# Fitting a minibinder to a bacterial phage infection protein

The site on this bacterial phage infection protein poses a problem of shape and solvation. Shallow helical surface, rich in alanine and glycine, lies beside leucines, methionines and loops. A binder must cover the nonpolar parts without leaving polar groups stranded away from water. All structures and binding outcomes described here are computed, not measured.

Target sequence: MARVGELDGSALPADLQTLWKTFSTPPRDFTNQVRVLAHSPDAFRHLYGLIEALRSSPSLSPRLIEIAVVTTSRVNACPYCVGHHGAALAAHGLEPETIENILEPDVPGLSEKERLVRDYARLVSERAWGIRDSVFEDLSKHFDEREIVELTVRIGLCTLFNKFNQALQIDAETSLMTMLSGSGLEAGEGMPTSPARTNDKTSREEAQ

Starting minibinder, 72 residues: GLSRAEKIFNYVSSAAEEALNKNDKEEMEKIAAYIKKEIEKLENSGNNSEEDEDLKMFLRKLNYVLYARLKQ

Predicted structure:
């Protein structure tokens, strides 16, 4: 149960209705988070607006971003964020065992580049003040300065939402399609947004 | 009529939602096994339409959700 009331889109100015819809319907449905953030139209506008801006001009692959986001969310112990972003990372081909154990230093299934992103996201999340120069030397072998800055922004933005969701006790949504929705940080398309509910006998027989 | 991908999507989403809502772990395991087989078929075909890629991404997401719930 969230610590504050859950608002609907009517609480927001007309010019925020598109952002409301984007983040409250599949494939980027974070309804329970969205309904709480709506208490602050300025925060709503600029946080979700930033997500949309980064999504529309991406410098990093969605898979790398989801590795960073799942890592950050596990360090910050945000089950809401792990649920949404874990599913998104699985869509990019990472095995469930790797996703569940992403903080294990030797977890299989990550490339050298991906392991570096995982390690960086962990360091930023745990103790950003203590990151050694050699970490940035290694990052620079794979990433340019824009990419390093945007990666760091995404980890920080993830941390903001991790703390927000935990402090205000944002509950996981119960609809399957919402559980499977990625964050607004996911670039890409083509995911079904809702099942067609039919009397398909094959589907019903296999379910019984 | 519905494509094969749409039929699989409808079956799996409906069956998984029911199993998750009931916390029916035996049914979750059956659905996960079905999903893994379908993912393998899609990967082995080598020729992936946009609809098949969409289905594969959906099945991977659902496989993770079931895996995580079964570990609880």

Each mutant is made from, and compared with, the best design so far, called the reference. Substitutions are always in the binder.

## 1. Y34R, D54N and V65G

This mutant is predicted to engage the target about as strongly as the reference. R34 gains a hydrogen bond to the backbone of target A207 and packs against Q208. Meanwhile, N54 gives up the contact with target G190, G65 loses target L180, and the pose shifts. Gains and losses may cancel, and the starting design remains the reference.

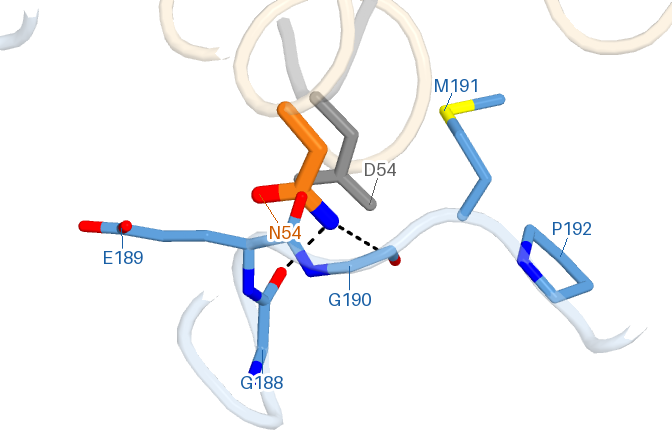
D54N near target G190 and M191, with the old side chain gray, the new one orange and target residues blue. Here and below, any dashes link polar atoms that lie close in one sampled model; a bond that most other predictions lack is treated as absent in the text.

## 2. E17Q and L62V

The computed verdict on this pair is stabilizing for binding. In helix 1, E17 already hydrogen-bonds to the backbone of target L176; Q17 keeps that bond, adds one to the T174 backbone and packs against S175. An amide can both donate and accept hydrogen bonds, which plausibly suits exposed backbone. In helix 3, V62 settles against target L180, which L62 only grazes. Credit cannot be divided, and both substitutions enter the reference.

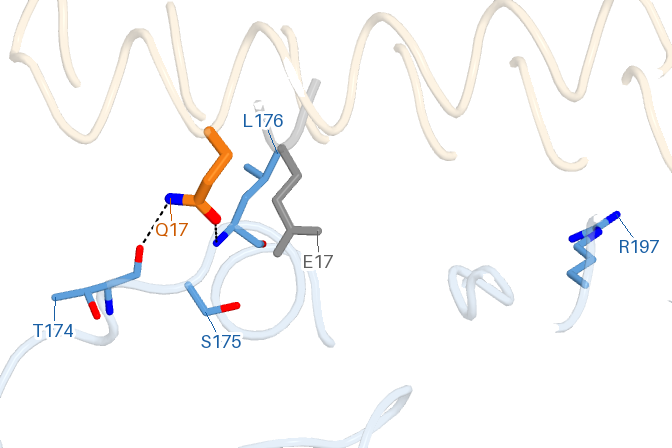
E17Q beside target T174, S175 and L176.

## 3. D52Y and K61A

These substitutions leave a far weaker predicted binder. In the reference, D52 has no steady target contact, while K61 lies against target A87, A91 and L180 and hydrogen-bonds to the L180 backbone. Alanine cannot make that side-chain bond, but the mutant has no reliable pose, so neither substitution can be singled out. Both are discarded.

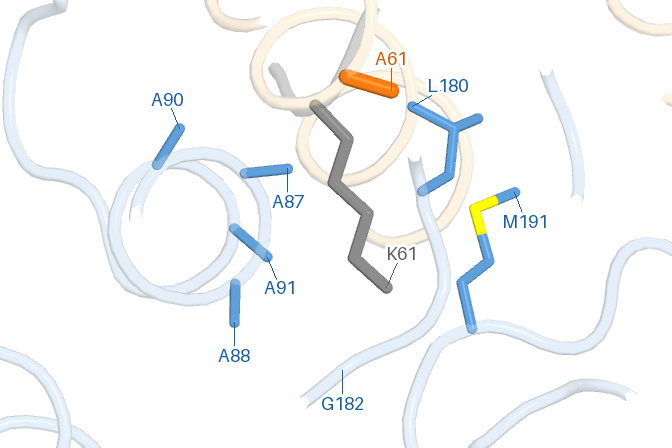
K61A laid onto the earlier pose, near target A87, A91 and L180.

## 4. E6Q

E6Q brings essentially no change in predicted binding. Neither side chain holds a steady contact with the target, so removing this helix 1 charge appears to matter little. The reference stands.

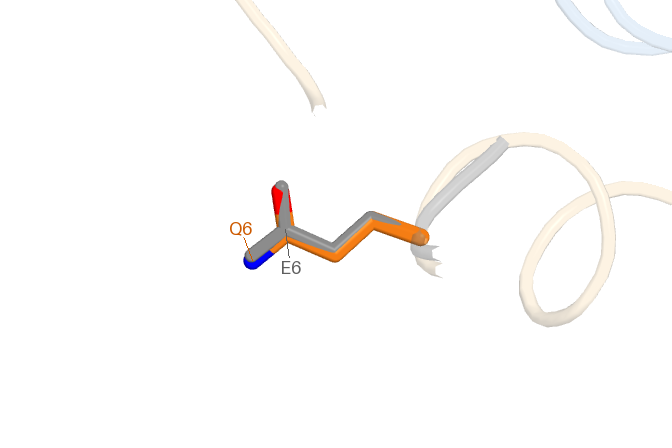
E6Q, with the old binder laid onto the new pose and no target residue close enough to draw.

## 5. N21D

N21D spares the modelled affinity. Asparagine and aspartate both merely brush target T174, so the new charge probably stays solvated at the rim. The reference keeps N21.

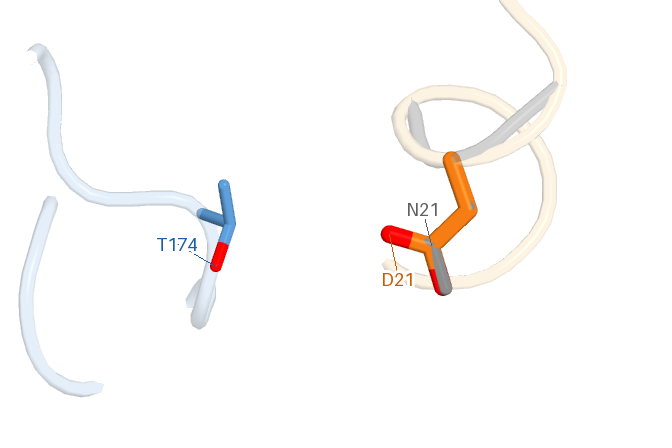
N21D near target T174, with the old binder laid onto the new pose.

## 6. G1N, E6Q and K61E

The triple mutant is expected to bind about as well as the reference. Despite its reversed charge, E61 still packs against target A87, A91 and L180, while its hydrogen bond moves to the S181 backbone. In the shifted pose, Q6 bonds to the backbone of target E186, and N1 makes no steady contact. Position 61 seems not to need a positive charge. Nothing is carried forward.

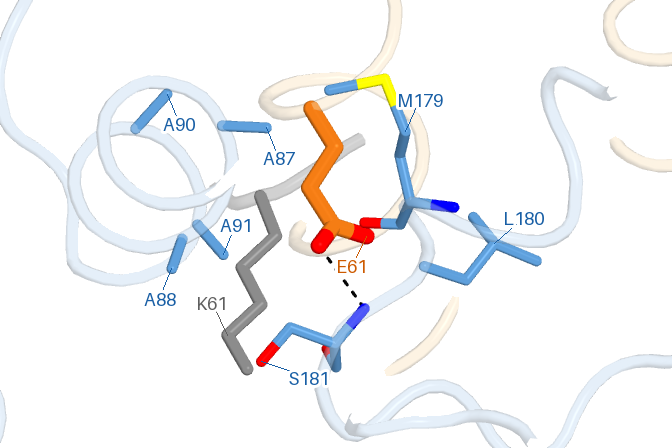
K61E among target A87, A91, L180 and S181.

## 7. E51L

E51L is computed to stabilize binding. The glutamate in helix 3 has no steady partner, whereas leucine packs against target M191. A nonpolar side chain suits methionine and probably extends the buried surface. Binder F58 also gains contact with target M177, and Y34 with target A207. L51 joins the reference.

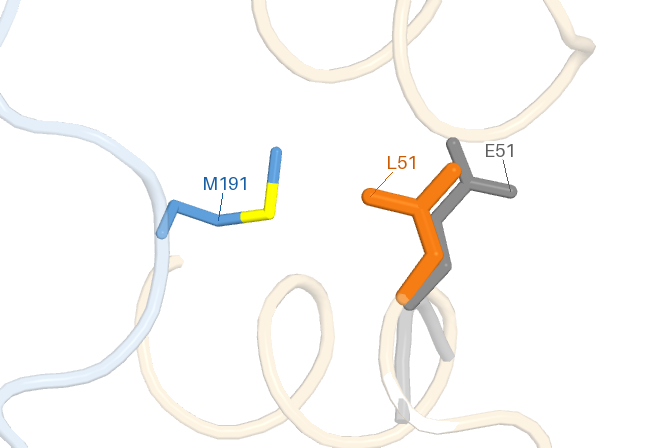
E51L beside target M191, with the old binder laid onto the new pose.

## 8. R60Q and V65I

This pair makes the binder weaker in the prediction. R60 spans target A90, A91 and G93, but Q60 reaches only A91. I65 packs against target A87, M179 and L180, which valine barely reaches. Either lost coverage or added bulk could be responsible, and neither substitution is kept.

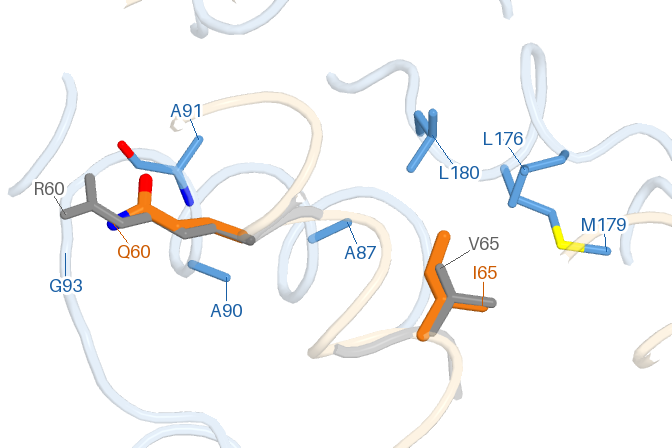
V65I and R60Q with target A87, A90, A91, M179 and L180.

## 9. K7E, N10Y and Y64H

The predicted result is a large regression from the reference. E7 loses the lysine's salt bridge and puts a like charge near its former partner, target E206. Y10 packs against target P192 and R197 but forfeits the hydrogen bond to the R197 backbone. H64 still covers target G86, A87, A90 and I99, yet loses tyrosine's contact with P96 and hydrogen bond to R74. Any of these losses may contribute; the mutant is dropped.

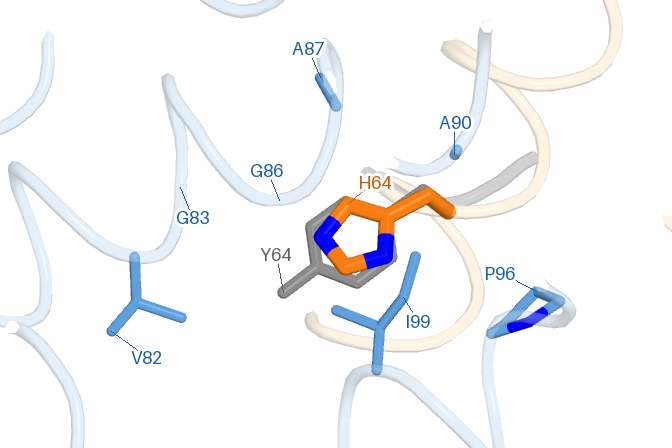
Y64H over target G86, A87, A90, P96 and I99.

## 10. L51K, L55I and R60F

Together these substitutions preserve the predicted affinity. K51 loses target M191, but I55, one helical turn along, now packs against it and may compensate. F60 touches only target A91, suggesting that arginine's wider reach is dispensable. The reference is unchanged.

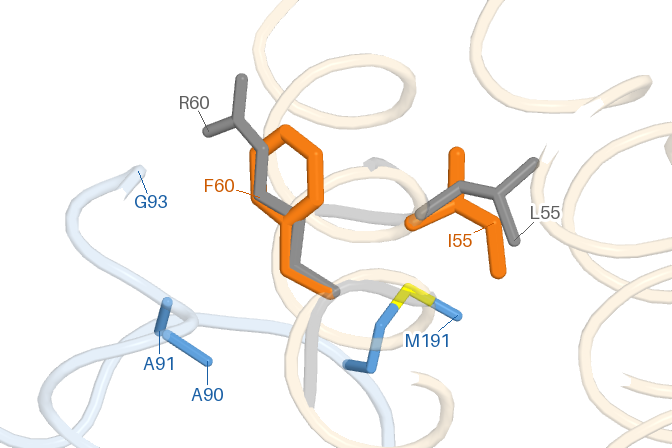
R60F and L55I with target A90, A91, G93 and M191.

## 11. S13L and V62I

This mutant engages the target less strongly in the model. L13 trades serine's contact with target T198 for L176 and M177, and I62 adds target L176 to L180. However, binder F9 loses target M177 and Q17 loses target S175. The larger side chains may displace their neighbors, and both are set aside.

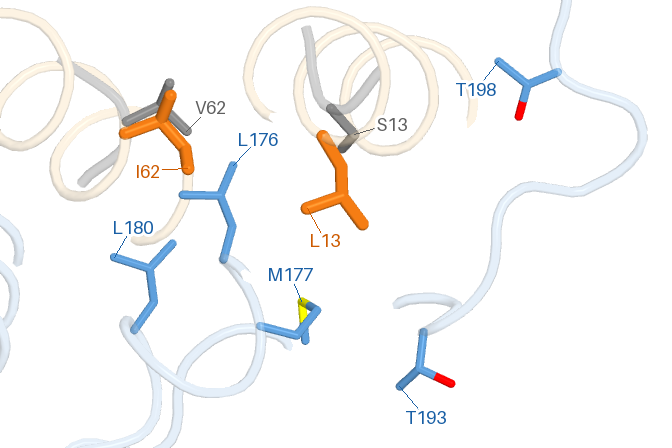
S13L and V62I with target L176, M177, L180 and T198.

## 12. V65I

On its own, V65I is predicted to destabilize binding. Isoleucine packs against target A87, L176, M179 and L180, all of which valine only skims. The added contacts do not explain the loss, though the extra carbon may crowd a tight space. This substitution could also account for the outcome of mutant 8. V65 stays.

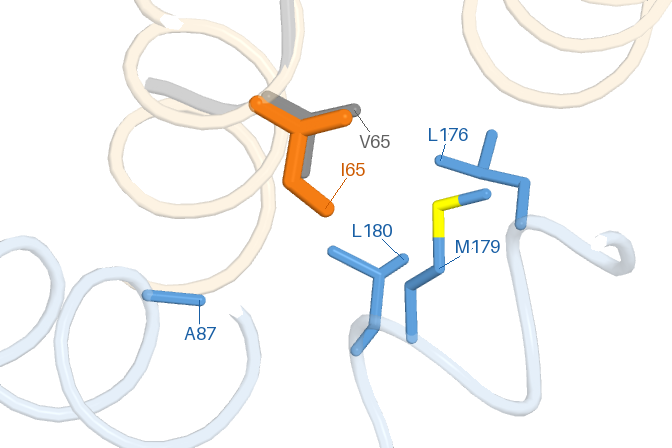
V65I among target A87, L176, M179 and L180.

## 13. L51I and Y67N

The two substitutions leave the binder with weaker computed binding. I51 retains target M191, but N67 barely reaches target P96, where tyrosine covers P96, E97 and E100. Binder Y64 also loses its bond to target R74. Loss of the broad ring is the likelier cause, though it is not isolated. The reference stands.

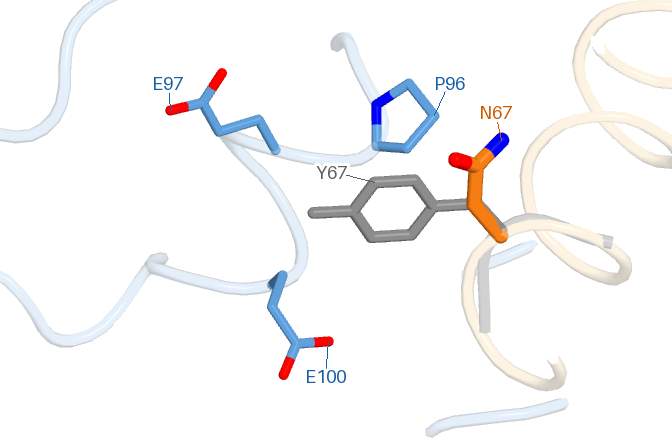
Y67N beside target P96, E97 and E100.

## 14. L20D, D54H and Y64L

Modelled binding falls far below that of the reference. L64 retains much of tyrosine's packing but loses target A87 and cannot hydrogen-bond to R74. D20 gives up light contact with target L176 and M179, and H54 leaves target G190 and M191. The pose shifts, and binder K7 loses its salt bridge. Both replacements of Y64 thus accompany large losses, although always alongside other substitutions. None is kept.

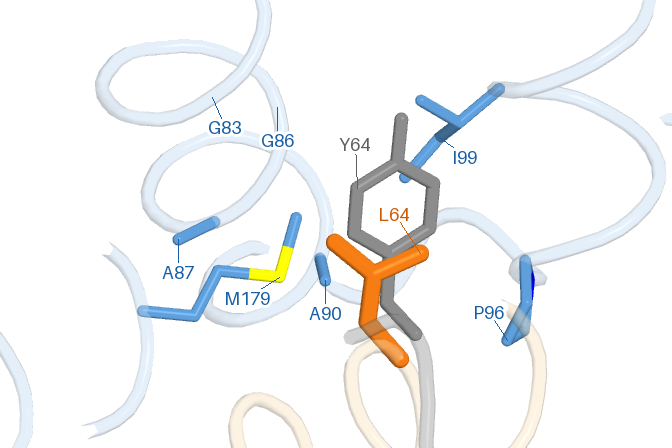
Y64L over target G86, A87, A90, P96 and I99.

## 15. D54N, R60Q and K61A

This combination boosts the predicted affinity. Q60 now hydrogen-bonds to the backbone of target A90 and A91. A61 keeps contact with target A87 and A91 while giving up L180, and N54 only grazes target G190. Shortening residue 61 may let the neighboring amide reach the backbone, which it does not do in mutant 8. All three have appeared in mutants that brought no gain, so context seems to matter, and the loss in mutant 3 may owe more to D52Y. The trio enters the reference.

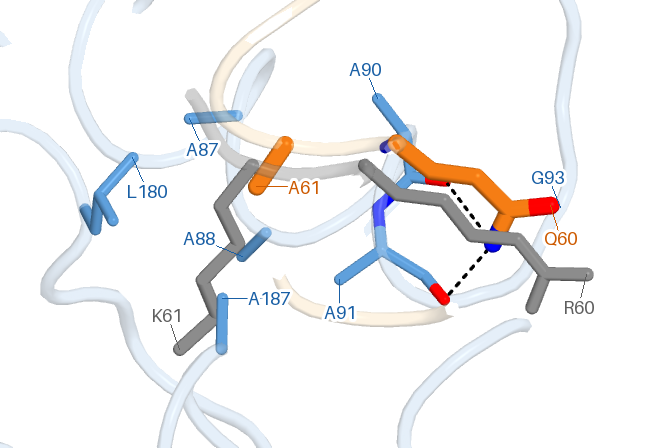
K61A and R60Q with target A87, A90, A91 and L180.

## 16. Y11F, Q17E and A61K

The mutant is predicted to hold the target less strongly than the reference. F11 lacks the hydroxyl and loses both the hydrogen bond to target Q208 and the packing on R204, A207 and Q208. E17 loses the bonds to the backbone of target T174 and L176. K61 regains target L180, but binder Q60 loses its backbone bonds, consistent with the two neighbors being coupled. The cause cannot be apportioned, and the reference is retained.

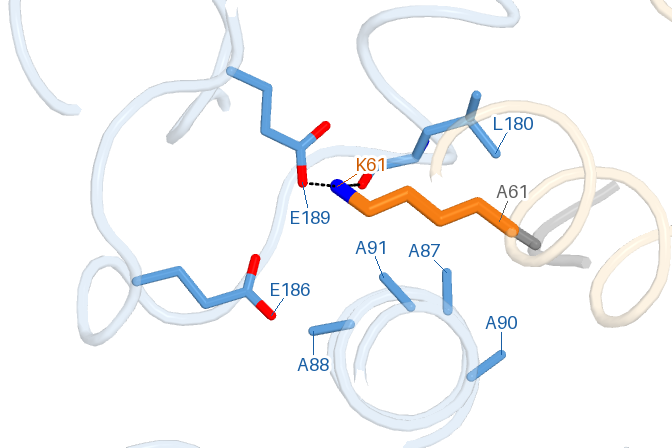
A61K near target A87, A90, A91 and L180.

## 17. S14L

S14L is neutral for predicted binding. Neither residue touches the target steadily. Elsewhere, binder F9 gains target P192 and P195 while Y11 loses target Q208, with no clear net effect. S14 stays.

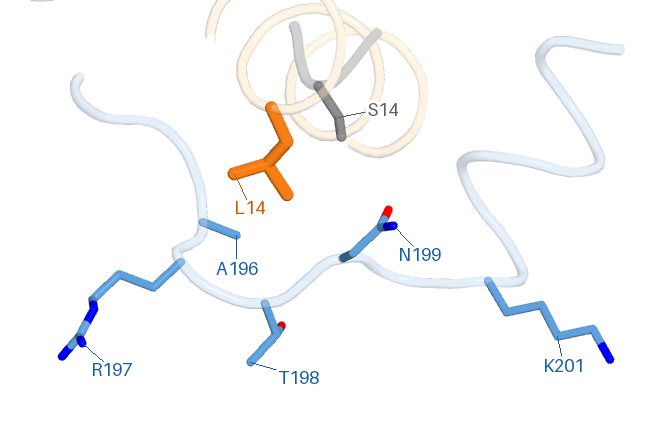
S14L near target R197, T198 and N199.

## What the target asks of a binder

The best design is mutant 15, which carries E17Q, E51L, D54N, R60Q, K61A and L62V and is predicted to bind far better than the start.

Final sequence: GLSRAEKIFNYVSSAAQEALNKNDKEEMEKIAAYIKKEIEKLENSGNNSELDENLKMFLQAVNYVLYARLKQ

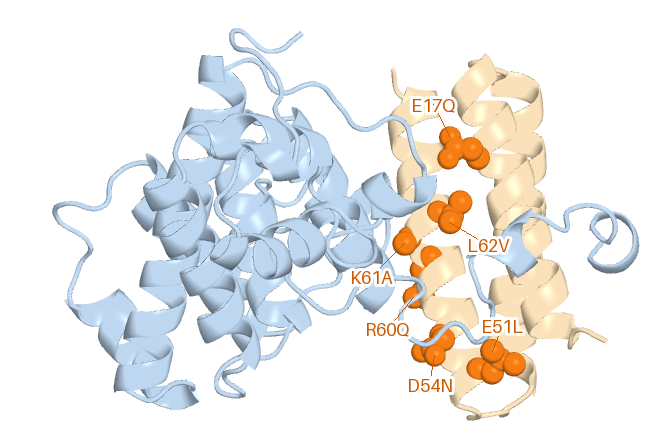
The final complex, with the target pale blue, the binder pale orange and side chains that differ from the start as orange spheres.

The predictions favor a helix 3 that lays two tyrosines across the target: Y64 over G86, A87, A90, P96 and I99, and Y67 over P96, E97 and E100. Compact side chains suit the space nearby, with binder A61 against target A87 and A91, and V62 and V65 against target L180 and M179. Leucine at binder position 51, the only isolated gain, supplies a nonpolar contact with the target's M191–P192 loop.

Polar contacts appear best made by amides facing backbone: binder Q17 to target T174 and L176, and Q60, alongside A61, to target A90 and A91. The model also supports keeping binder K7 opposite target E206 and Y11 at target Q208, though most of these preferences rest on grouped substitutions.

The predictions discourage isoleucine at binder position 65 and, less certainly, added bulk at 13 and 62 or replacement of the interface tyrosines. More contact alone does not ensure stronger predicted binding.